The binder covers a largely hydrophobic surface on a DHHA1 domain-containing protein from a Flavobacteriales bacterium, where a helical face lies beside a strand and the loop that follows it.

The target sequence is: MNYGLSVKGVRLAAFFMERPDRVKISMRSKGLLPVDRFLSAHFDGGGHANAAGGQSTAPLPEVVARFMELLPSFIAAHPE

The starting binder, a nanobody, is: EVQLVESGGGLVQAGGSLRLSCVASGITLSSNGLAWYRQPPGNERDWVATILRSYTKQADSVKGRFTVSRDNAKNTLYLQMNSLEPEDTATYYCWDFNENIWGQGTLVTVSS

The predicted pose of the binder on its target:
């Protein structure tokens, strides 16, 4: 199952894709919002500053809830 | 215009209960990722609970005490808060992740 999340005003999109053994995360951003650092710090991920992937073995609702928990602080640390 | 308006906050003694409401206008909440956050005085906003369609999850600090729910007919998100403790004192915000909108907040004060 897939779940998409766009954050207006920040130019950020995230997509969560259920797999048999994990949840995969894809993030894209514009501007100075280094989504690769967010995913590498919290979701076993990496990539490019504006296009990155991550993953977690937790169930989808837990992955999205943790993502939502961490996102406001990340956005606040990268204004503009 | 899309708006979220929280209500239901107030002063309550420890051990008490409150039910917070977040009424949406200009959007339909039924398919959106929604959350409650709280901001204790002088601190950052902390995640409290999330609802995604039928899925719910609460922060460990409130698990078993707080329940998030949604009434699609009323376009309203709820937070039922039981067994309140002084550390639950905060301004509570609802957040629609898809629209990236926060409500104005409703203050909950829990006295010992």
């Amino acid at each position: 199952m897939n779940y998409g999340l766009s954050v207006k005003g920040v130019r950020l999109a995230a997509f969560f894709m259920e797999r048999p053994d994990r949840v995969k995360i894809s993030m894209r951003s514009k501007g100075l919002l280094p989504v690769d650092r967010f995913l590498s710090a919290h979701f076993d991920g990496g990539g490019h500053a504006n296009a990155a992937g991550g993953q977690s073995t937790a169930p989808l609702p837990e992955v999205v809830a943790r993502f939502m928990e961490l996102l406001p602080s990340f956005i606040a640390a990268h204004p503009e | 215009e899309v708006q979220l308006v929280e209500s239901g906050g107030g002063l309550v003694q420890a051990g008490g209960s409150l039910r917070l409401s977040c009424v949406a206008s200009g959007i339909t909440l039924s398919s959106n990722g929604l959350a409650w956050y709280r901001q204790p005085p002088g601190n950052e906003r902390d995640w409290v609970a999330t609802i995604l369609r039928s899925y719910t999850k609460q922060a460990d600090s409130v698990k078993g005490r707080f329940t998030v729910s949604r009434d699609n007919a009323k376009n309203t998100l709820y937070l039922q808060m039981n067994s309140l403790e002084p550390e639950d004192t905060a301004t509570y915000y609802c957040w629609d992740f898809n629209e990236n909108i926060w409500g104005q907040g409703t203050l909950v004060t829990v006295s010992s």

Residues are numbered sequentially along each chain, without an antibody numbering scheme. All structures and outcomes here are computed predictions, untested at the bench. Each trial mutates the template, meaning the best design so far.

Trial 1 changes A to G at position 35 in CDR1 and E to N at position 99 in CDR3. The alanine makes no steady contact, while the glutamate forms a salt bridge with the target's K8. The pair appears to improve predicted binding and becomes the template. The glycine only grazes the target's M68, the salt bridge disappears, and binder Y37 loses its hydrogen bond to the E69 backbone, so the contacts do not explain the gain.

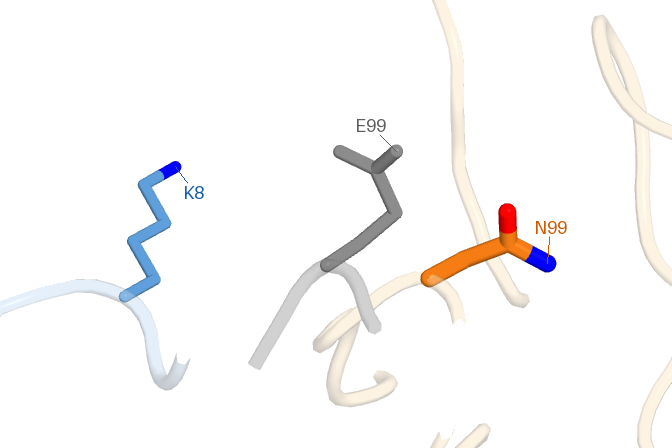
E to N at position 99 beside the target's K8, with the old side chain gray, the new one orange and target residues blue. These views use one predicted model apiece and draw its polar contacts as dashes; only those that persist from model to model count as bonds in the text.

Trial 2 changes L to H at position 52 in CDR2 and N to K at position 100 in CDR3. The leucine rests on the target's Y3, P61 and V64, and the asparagine hydrogen-bonds to the target backbone from S6 to K8. Against the template, this likely loses heavily on predicted binding. No reliable pose emerges; polarity at a greasy site and a positive charge near K8 are both possible causes.

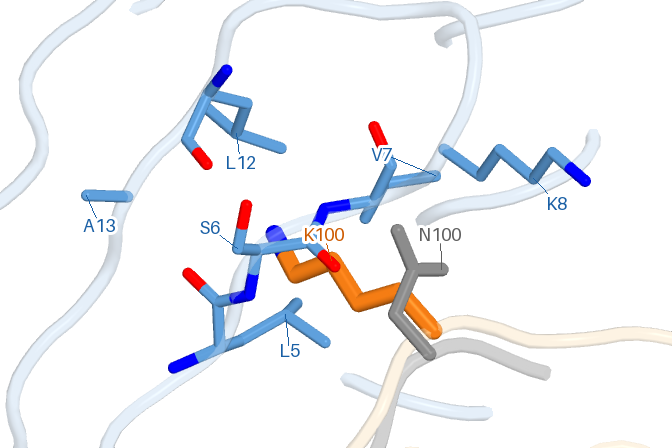
N to K at position 100, with the target's S6, V7 and K8.

Trial 3 changes G to V at position 35 and Y to F at position 55. The glycine grazes the target's M68, and the CDR2 tyrosine lies against P61, E62 and A65. With these in place, predicted binding is much weaker. The complex cannot be modelled confidently, so crowding by the valine and loss of the hydroxyl remain guesses.

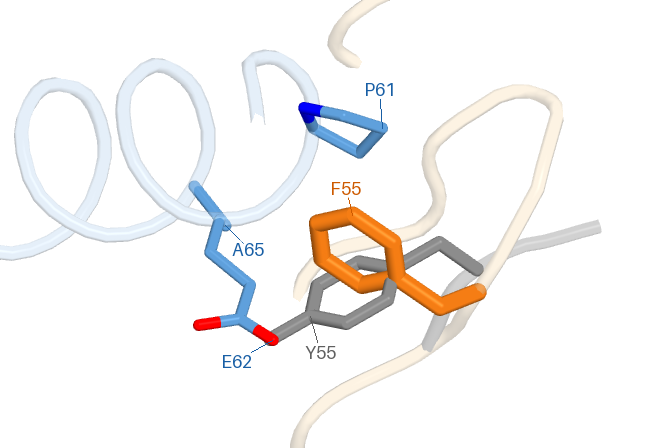
Y to F at position 55, with the target's P61, E62 and A65.

Trial 4 changes G to A at position 35, next to the target's M68, and F to L at position 97, where the CDR3 ring touches the target's L5, F16, V64, F67 and M68. Predicted affinity falls sharply. There is no trustworthy pose, and either mutation could be responsible.

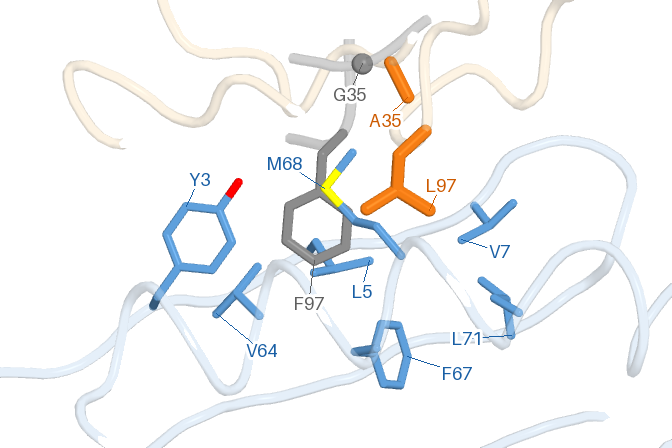
F to L at position 97 and G to A at position 35, with the target's L5, V64, F67 and M68.

Trial 5 changes L to K at position 52, over the target's Y3, P61 and V64, and F to Y at position 97, in the cluster around F67 and M68. The pair appears to impair predicted binding severely, leaving the pose uncertain. Both mutations put polar groups against nonpolar surface, where shedding water may go uncompensated.

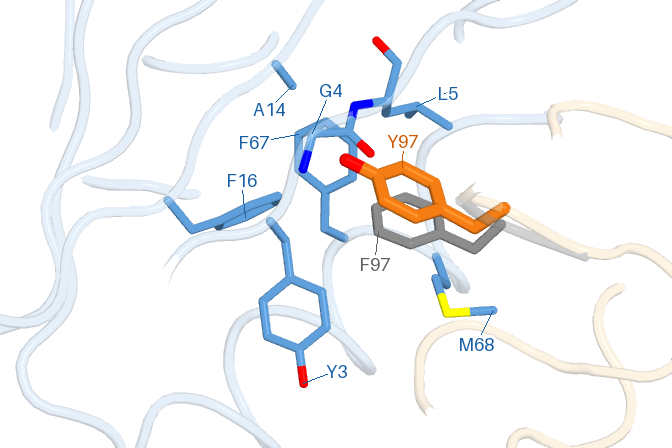
F to Y at position 97, with the target's L5, F16, F67 and M68.

Trial 6 changes T to M at position 50 and Y to R at position 55. The CDR2 threonine sits on the target's A65 and M68, and the tyrosine covers P61, E62 and A65. This likely loses to the template by a wide margin in modelled binding. No dependable pose results; the long, flexible replacements may fit the helical face poorly.

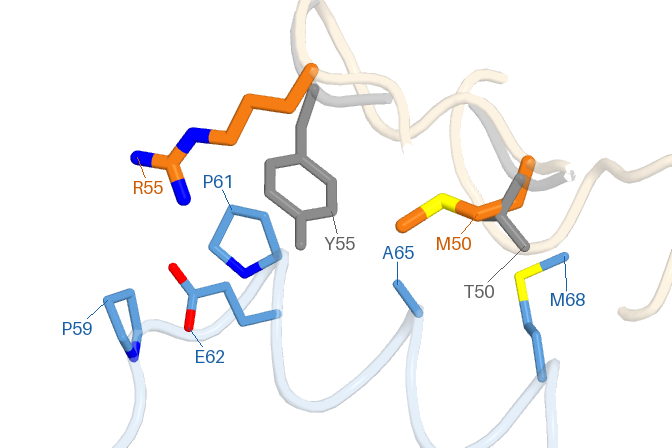
Y to R at position 55 and T to M at position 50, with the target's P61, E62, A65 and M68.

Trial 7 changes W to M at position 95 and N to F at position 100. The CDR3 tryptophan spans the target's M68 and P72, and the asparagine bonds to the backbone from S6 to K8. Predicted binding is weaker than for the template. The methionine keeps only P72, while the phenylalanine reaches V7, V10, P72 and I75. That new packing may not repay the lost hydrogen bonds and tryptophan surface.

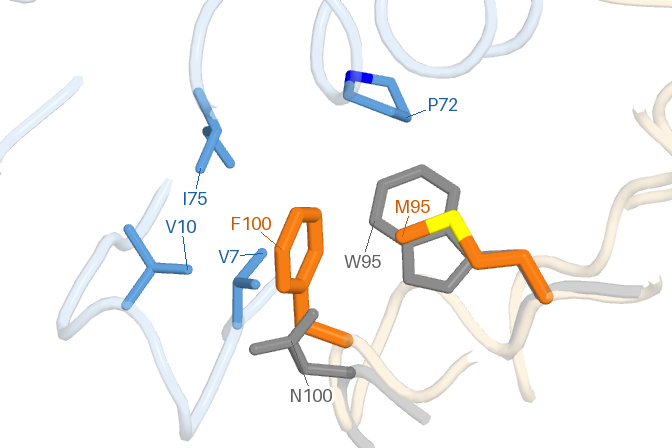
N to F at position 100 and W to M at position 95, with the target's V7, V10, P72 and I75.

Trial 8 changes G to A at position 33 in CDR1 and L to F at position 52. The glycine just brushes the target's M68, and the leucine contacts Y3, P61 and V64. Predicted affinity rises, and both mutations are carried forward. The new methyl rests on M68, while the ring gives up Y3 and spans L5, L60, P61 and V64. Fuller hydrophobic coverage probably helps, though the credit cannot be divided.

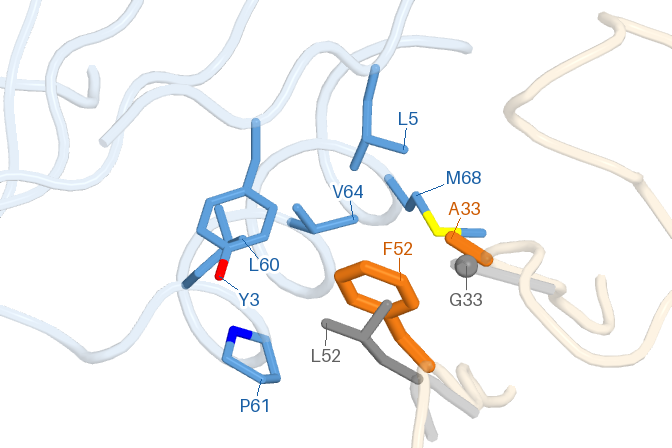
L to F at position 52 and G to A at position 33, with the target's L5, L60, P61, V64 and M68.

Trial 9 changes F to H at position 52 and F to L at position 97. The first ring covers the target's L5, L60, P61 and V64, and the second L5, V7, F16, V64, F67 and M68. The pair appears to impair predicted binding. The histidine trades L5 and L60 for Y3, and the leucine retains only L5, F67 and M68. Either loss of packing could matter.

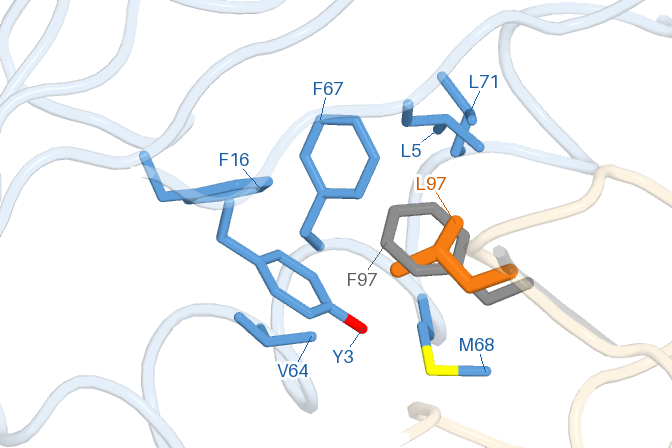
F to L at position 97, with the target's L5, F16, V64, F67 and M68.

Trial 10 makes F to L at position 97 alone, removing the same ring from the cluster around the target's F67. It likely wins on predicted binding and becomes the template. The leucine touches V7, F67 and M68. Binder N98 now rests on the target's L5 and forms a backbone-to-backbone hydrogen bond with K8, and binder K57 reaches A65. A smaller hydrophobe may let CDR3 settle against the strand. This also points to the histidine as the liability in trial 9.

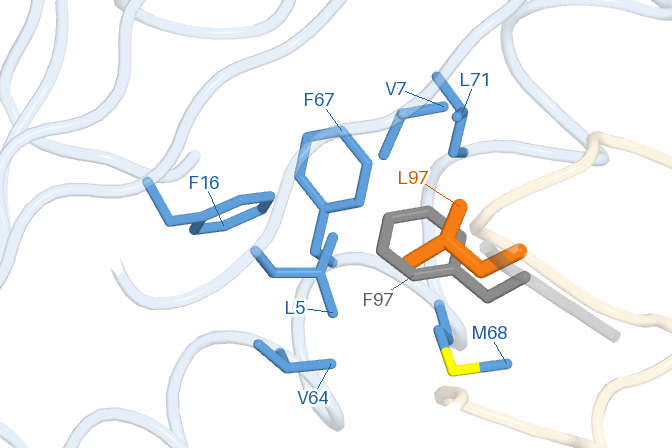
F to L at position 97, with the target's L5, V7, F67 and M68.

Trial 11 changes Y to H at position 55, over the target's P61, E62 and A65, and W to V at position 95, over M68 and P72. Predicted binding is far weaker. The histidine loses A65, the valine makes no steady contact, and the pose shifts, taking binder L97 off the target's V7 and F67. The large rings may help set the binder's orientation.

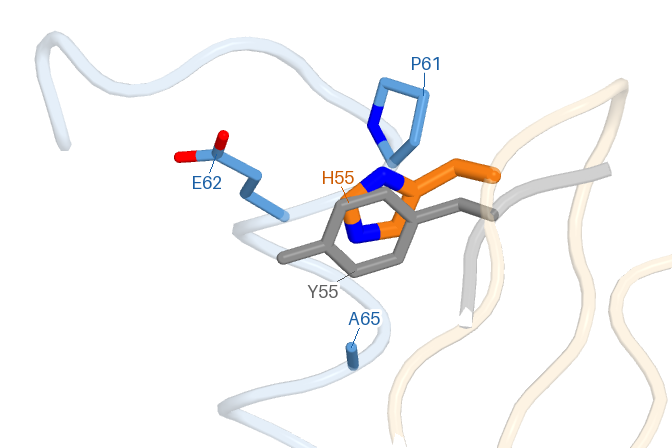
Y to H at position 55, with the target's P61, E62 and A65.

Trial 12 changes R to Y at position 53 and Y to V at position 55. The CDR2 arginine skims the target's G4, E18 and L60, while the tyrosine covers P61, E62 and A65. Predicted affinity falls steeply. The new tyrosine finds Y3, but the valine holds only P61, and binder F52 leaves the target's L60 and P61. A new salt bridge from binder K57 to the target's E62 apparently cannot compensate.

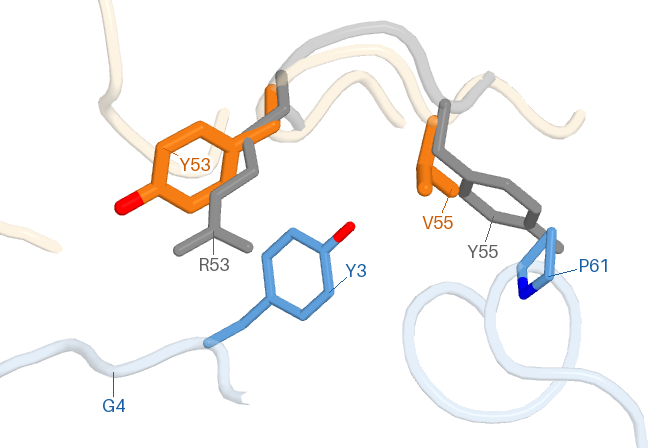
Y to V at position 55 and R to Y at position 53, with the target's Y3, G4 and P61.

Trial 13 changes L to G at position 97, where the leucine contacts the target's V7, F67 and M68. This appears to impair predicted binding greatly. Glycine makes only glancing contacts, probably leaving a cavity and loosening the loop. The site seems to need a hydrophobic side chain, even though leucine outperforms phenylalanine.

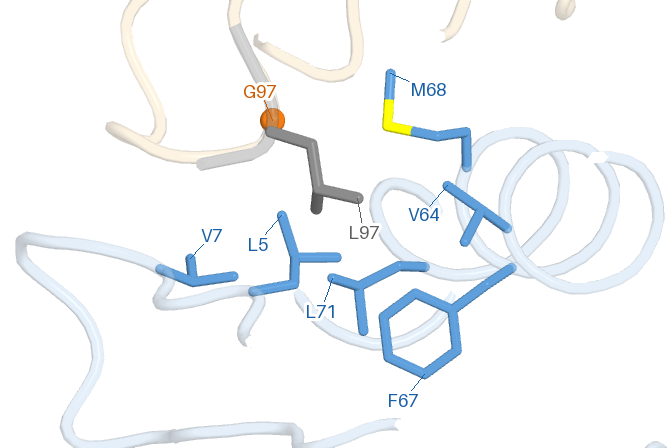
L to G at position 97, with the target's V7, F67 and M68.

Trial 14 changes Y to F at position 55, on the target's P61, E62 and A65, and N to Q at position 99, which grazes K8. Against the template, this likely loses heavily on computed binding. Both new residues keep their predecessors' contacts, which therefore explain little. Elsewhere, binder F52 slips off the target's L5 and L60, and binder L97 exchanges V7 for L5.

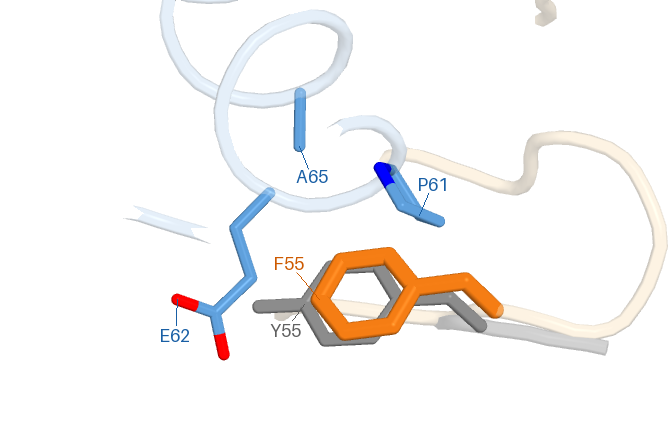
Y to F at position 55, with the target's P61, E62 and A65.

Trial 15 changes F to H at position 52, over the target's L5, L60, P61 and V64, and Y to L at position 55, over P61, E62 and A65. Predicted binding is much weaker. The histidine hydrogen-bonds to Y3 and keeps L5 but leaves the helical face, and the leucine touches P61 and V64. The new polar contact seems a poor exchange for aromatic packing.

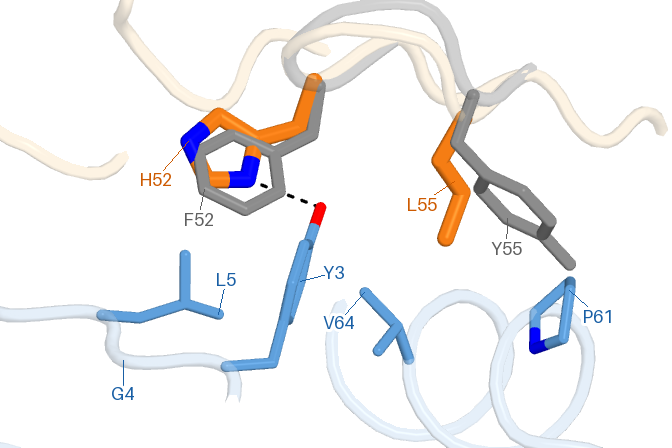
F to H at position 52 and Y to L at position 55, with the target's Y3, L5, P61 and V64.

Trial 16 changes W to I at position 95 and N to W at position 98. The tryptophan covers the target's M68 and P72, and the asparagine lies on L5 with its backbone bonded to K8. Predicted affinity drops sharply, and no credible pose is found. The mutations may open a gap over the helical face while crowding the strand.

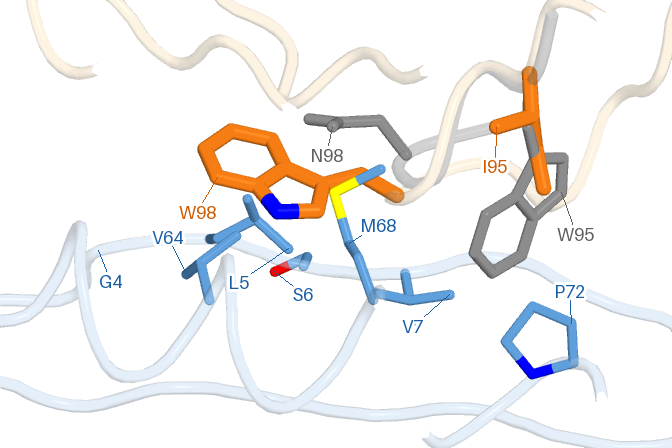
N to W at position 98 and W to I at position 95, with the target's L5, M68 and P72.

Trial 17 changes only Y to K at position 55, replacing the ring on the target's P61, E62 and A65. It appears to impair predicted binding. The lysine touches just P61 and forms no salt bridge with E62, suggesting that tyrosine's shape is worth more here than a complementary charge.

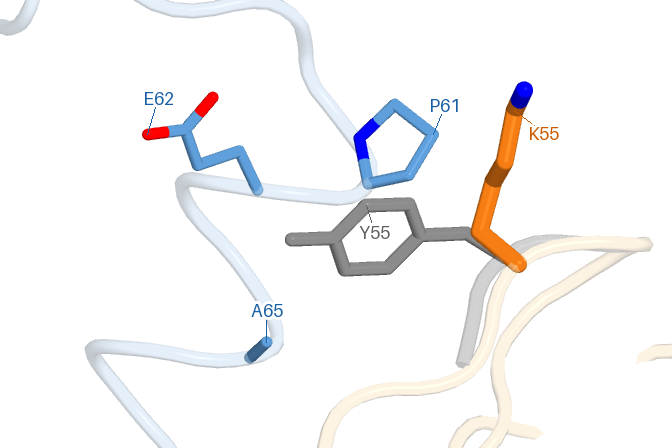
Y to K at position 55, with the target's P61, E62 and A65.

Trial 18 changes Y to H at position 55, on that same patch, and K to R at position 57, a CDR2 residue touching the target's A65. This likely loses badly on predicted binding. The histidine misses A65, and the arginine gains a salt bridge with E69 but approaches the like-charged R66. Binder N98 also loses its hold on the target's L5 and K8, which may add to the cost.

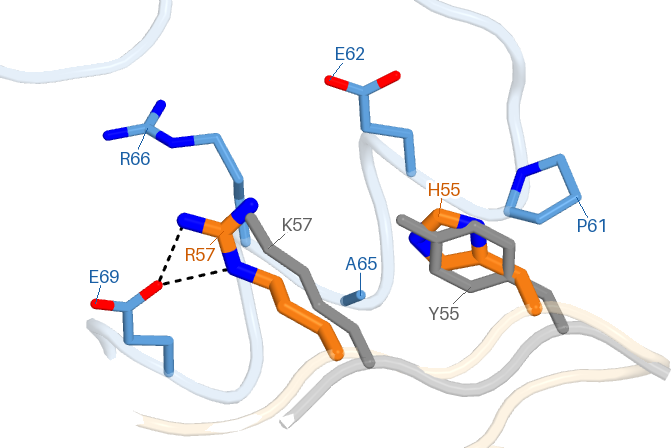
Y to H at position 55 and K to R at position 57, with the target's P61, E62, A65, R66 and E69.

Trial 19 changes L to D at position 34 in CDR1, which brushes the target's M68, and F to M at position 52, over L5, L60, P61 and V64. Predicted binding is weaker than for the template. Both replacements keep the old contacts, and binder N100 gains some with the target's V7 and K8, so contacts do not account for the loss. An aspartate in place of a hydrophobic residue might unsettle CDR1.

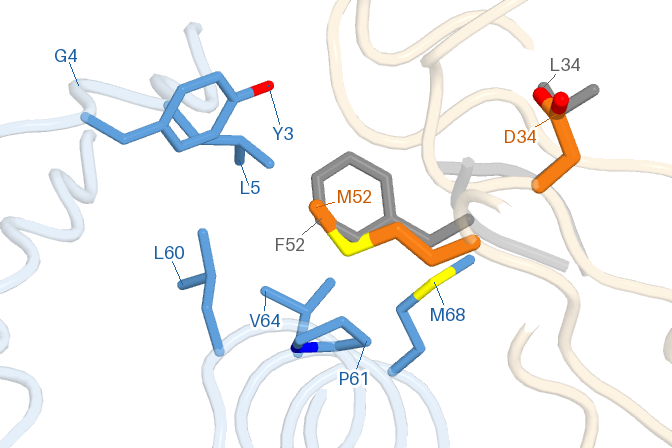
F to M at position 52 and L to D at position 34, with the target's L5, L60, P61, V64 and M68.

The best design is the one from trial 10, with a confidently modelled interface and predicted binding far better than at the start. It carries G to A at position 33, A to G at position 35, L to F at position 52, F to L at position 97 and E to N at position 99.

Its sequence is: EVQLVESGGGLVQAGGSLRLSCVASGITLSSNALGWYRQPPGNERDWVATIFRSYTKQADSVKGRFTVSRDNAKNTLYLQMNSLEPEDTATYYCWDLNNNIWGQGTLVTVSS

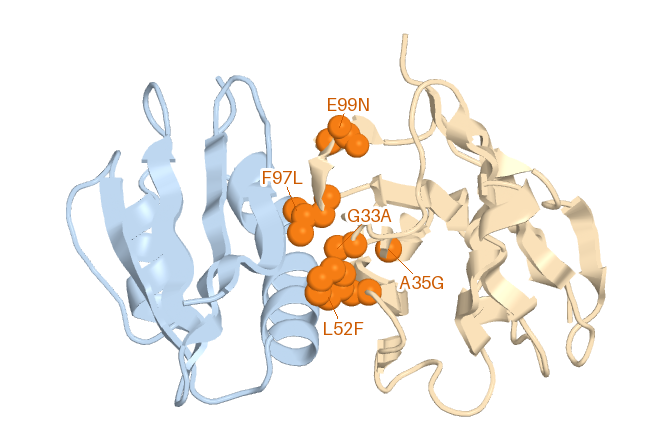
The whole final complex, with the target pale blue, the binder pale orange and side chains that differ from the start shown as orange spheres.

On this target, the predictions favor close hydrophobic packing around M68, supplied by the binder's A33, T50, W95 and L97. Position 97 does best with a medium-sized aliphatic residue against the target's V7 and F67. Position 52 favors phenylalanine, bridging the target's L5 to L60, P61 and V64, and position 55 favors tyrosine across P61, E62 and A65. Binder W95, Y37 and W102 cover the target's P72, and binder W47 rests on E69. The polar anchors are to target backbone, from binder Y37 to M68 and from binder N98 to K8.

The predictions argue against glycine at position 97, histidine at position 52 and lysine at position 55. Every design that replaces binder Y55 or W95, or enlarges G35, also fares worse, although nearly all carry a second mutation. Salt bridges appear dispensable: the starting one is lost in a design that improves, and new ones do not rescue designs whose packing has slipped.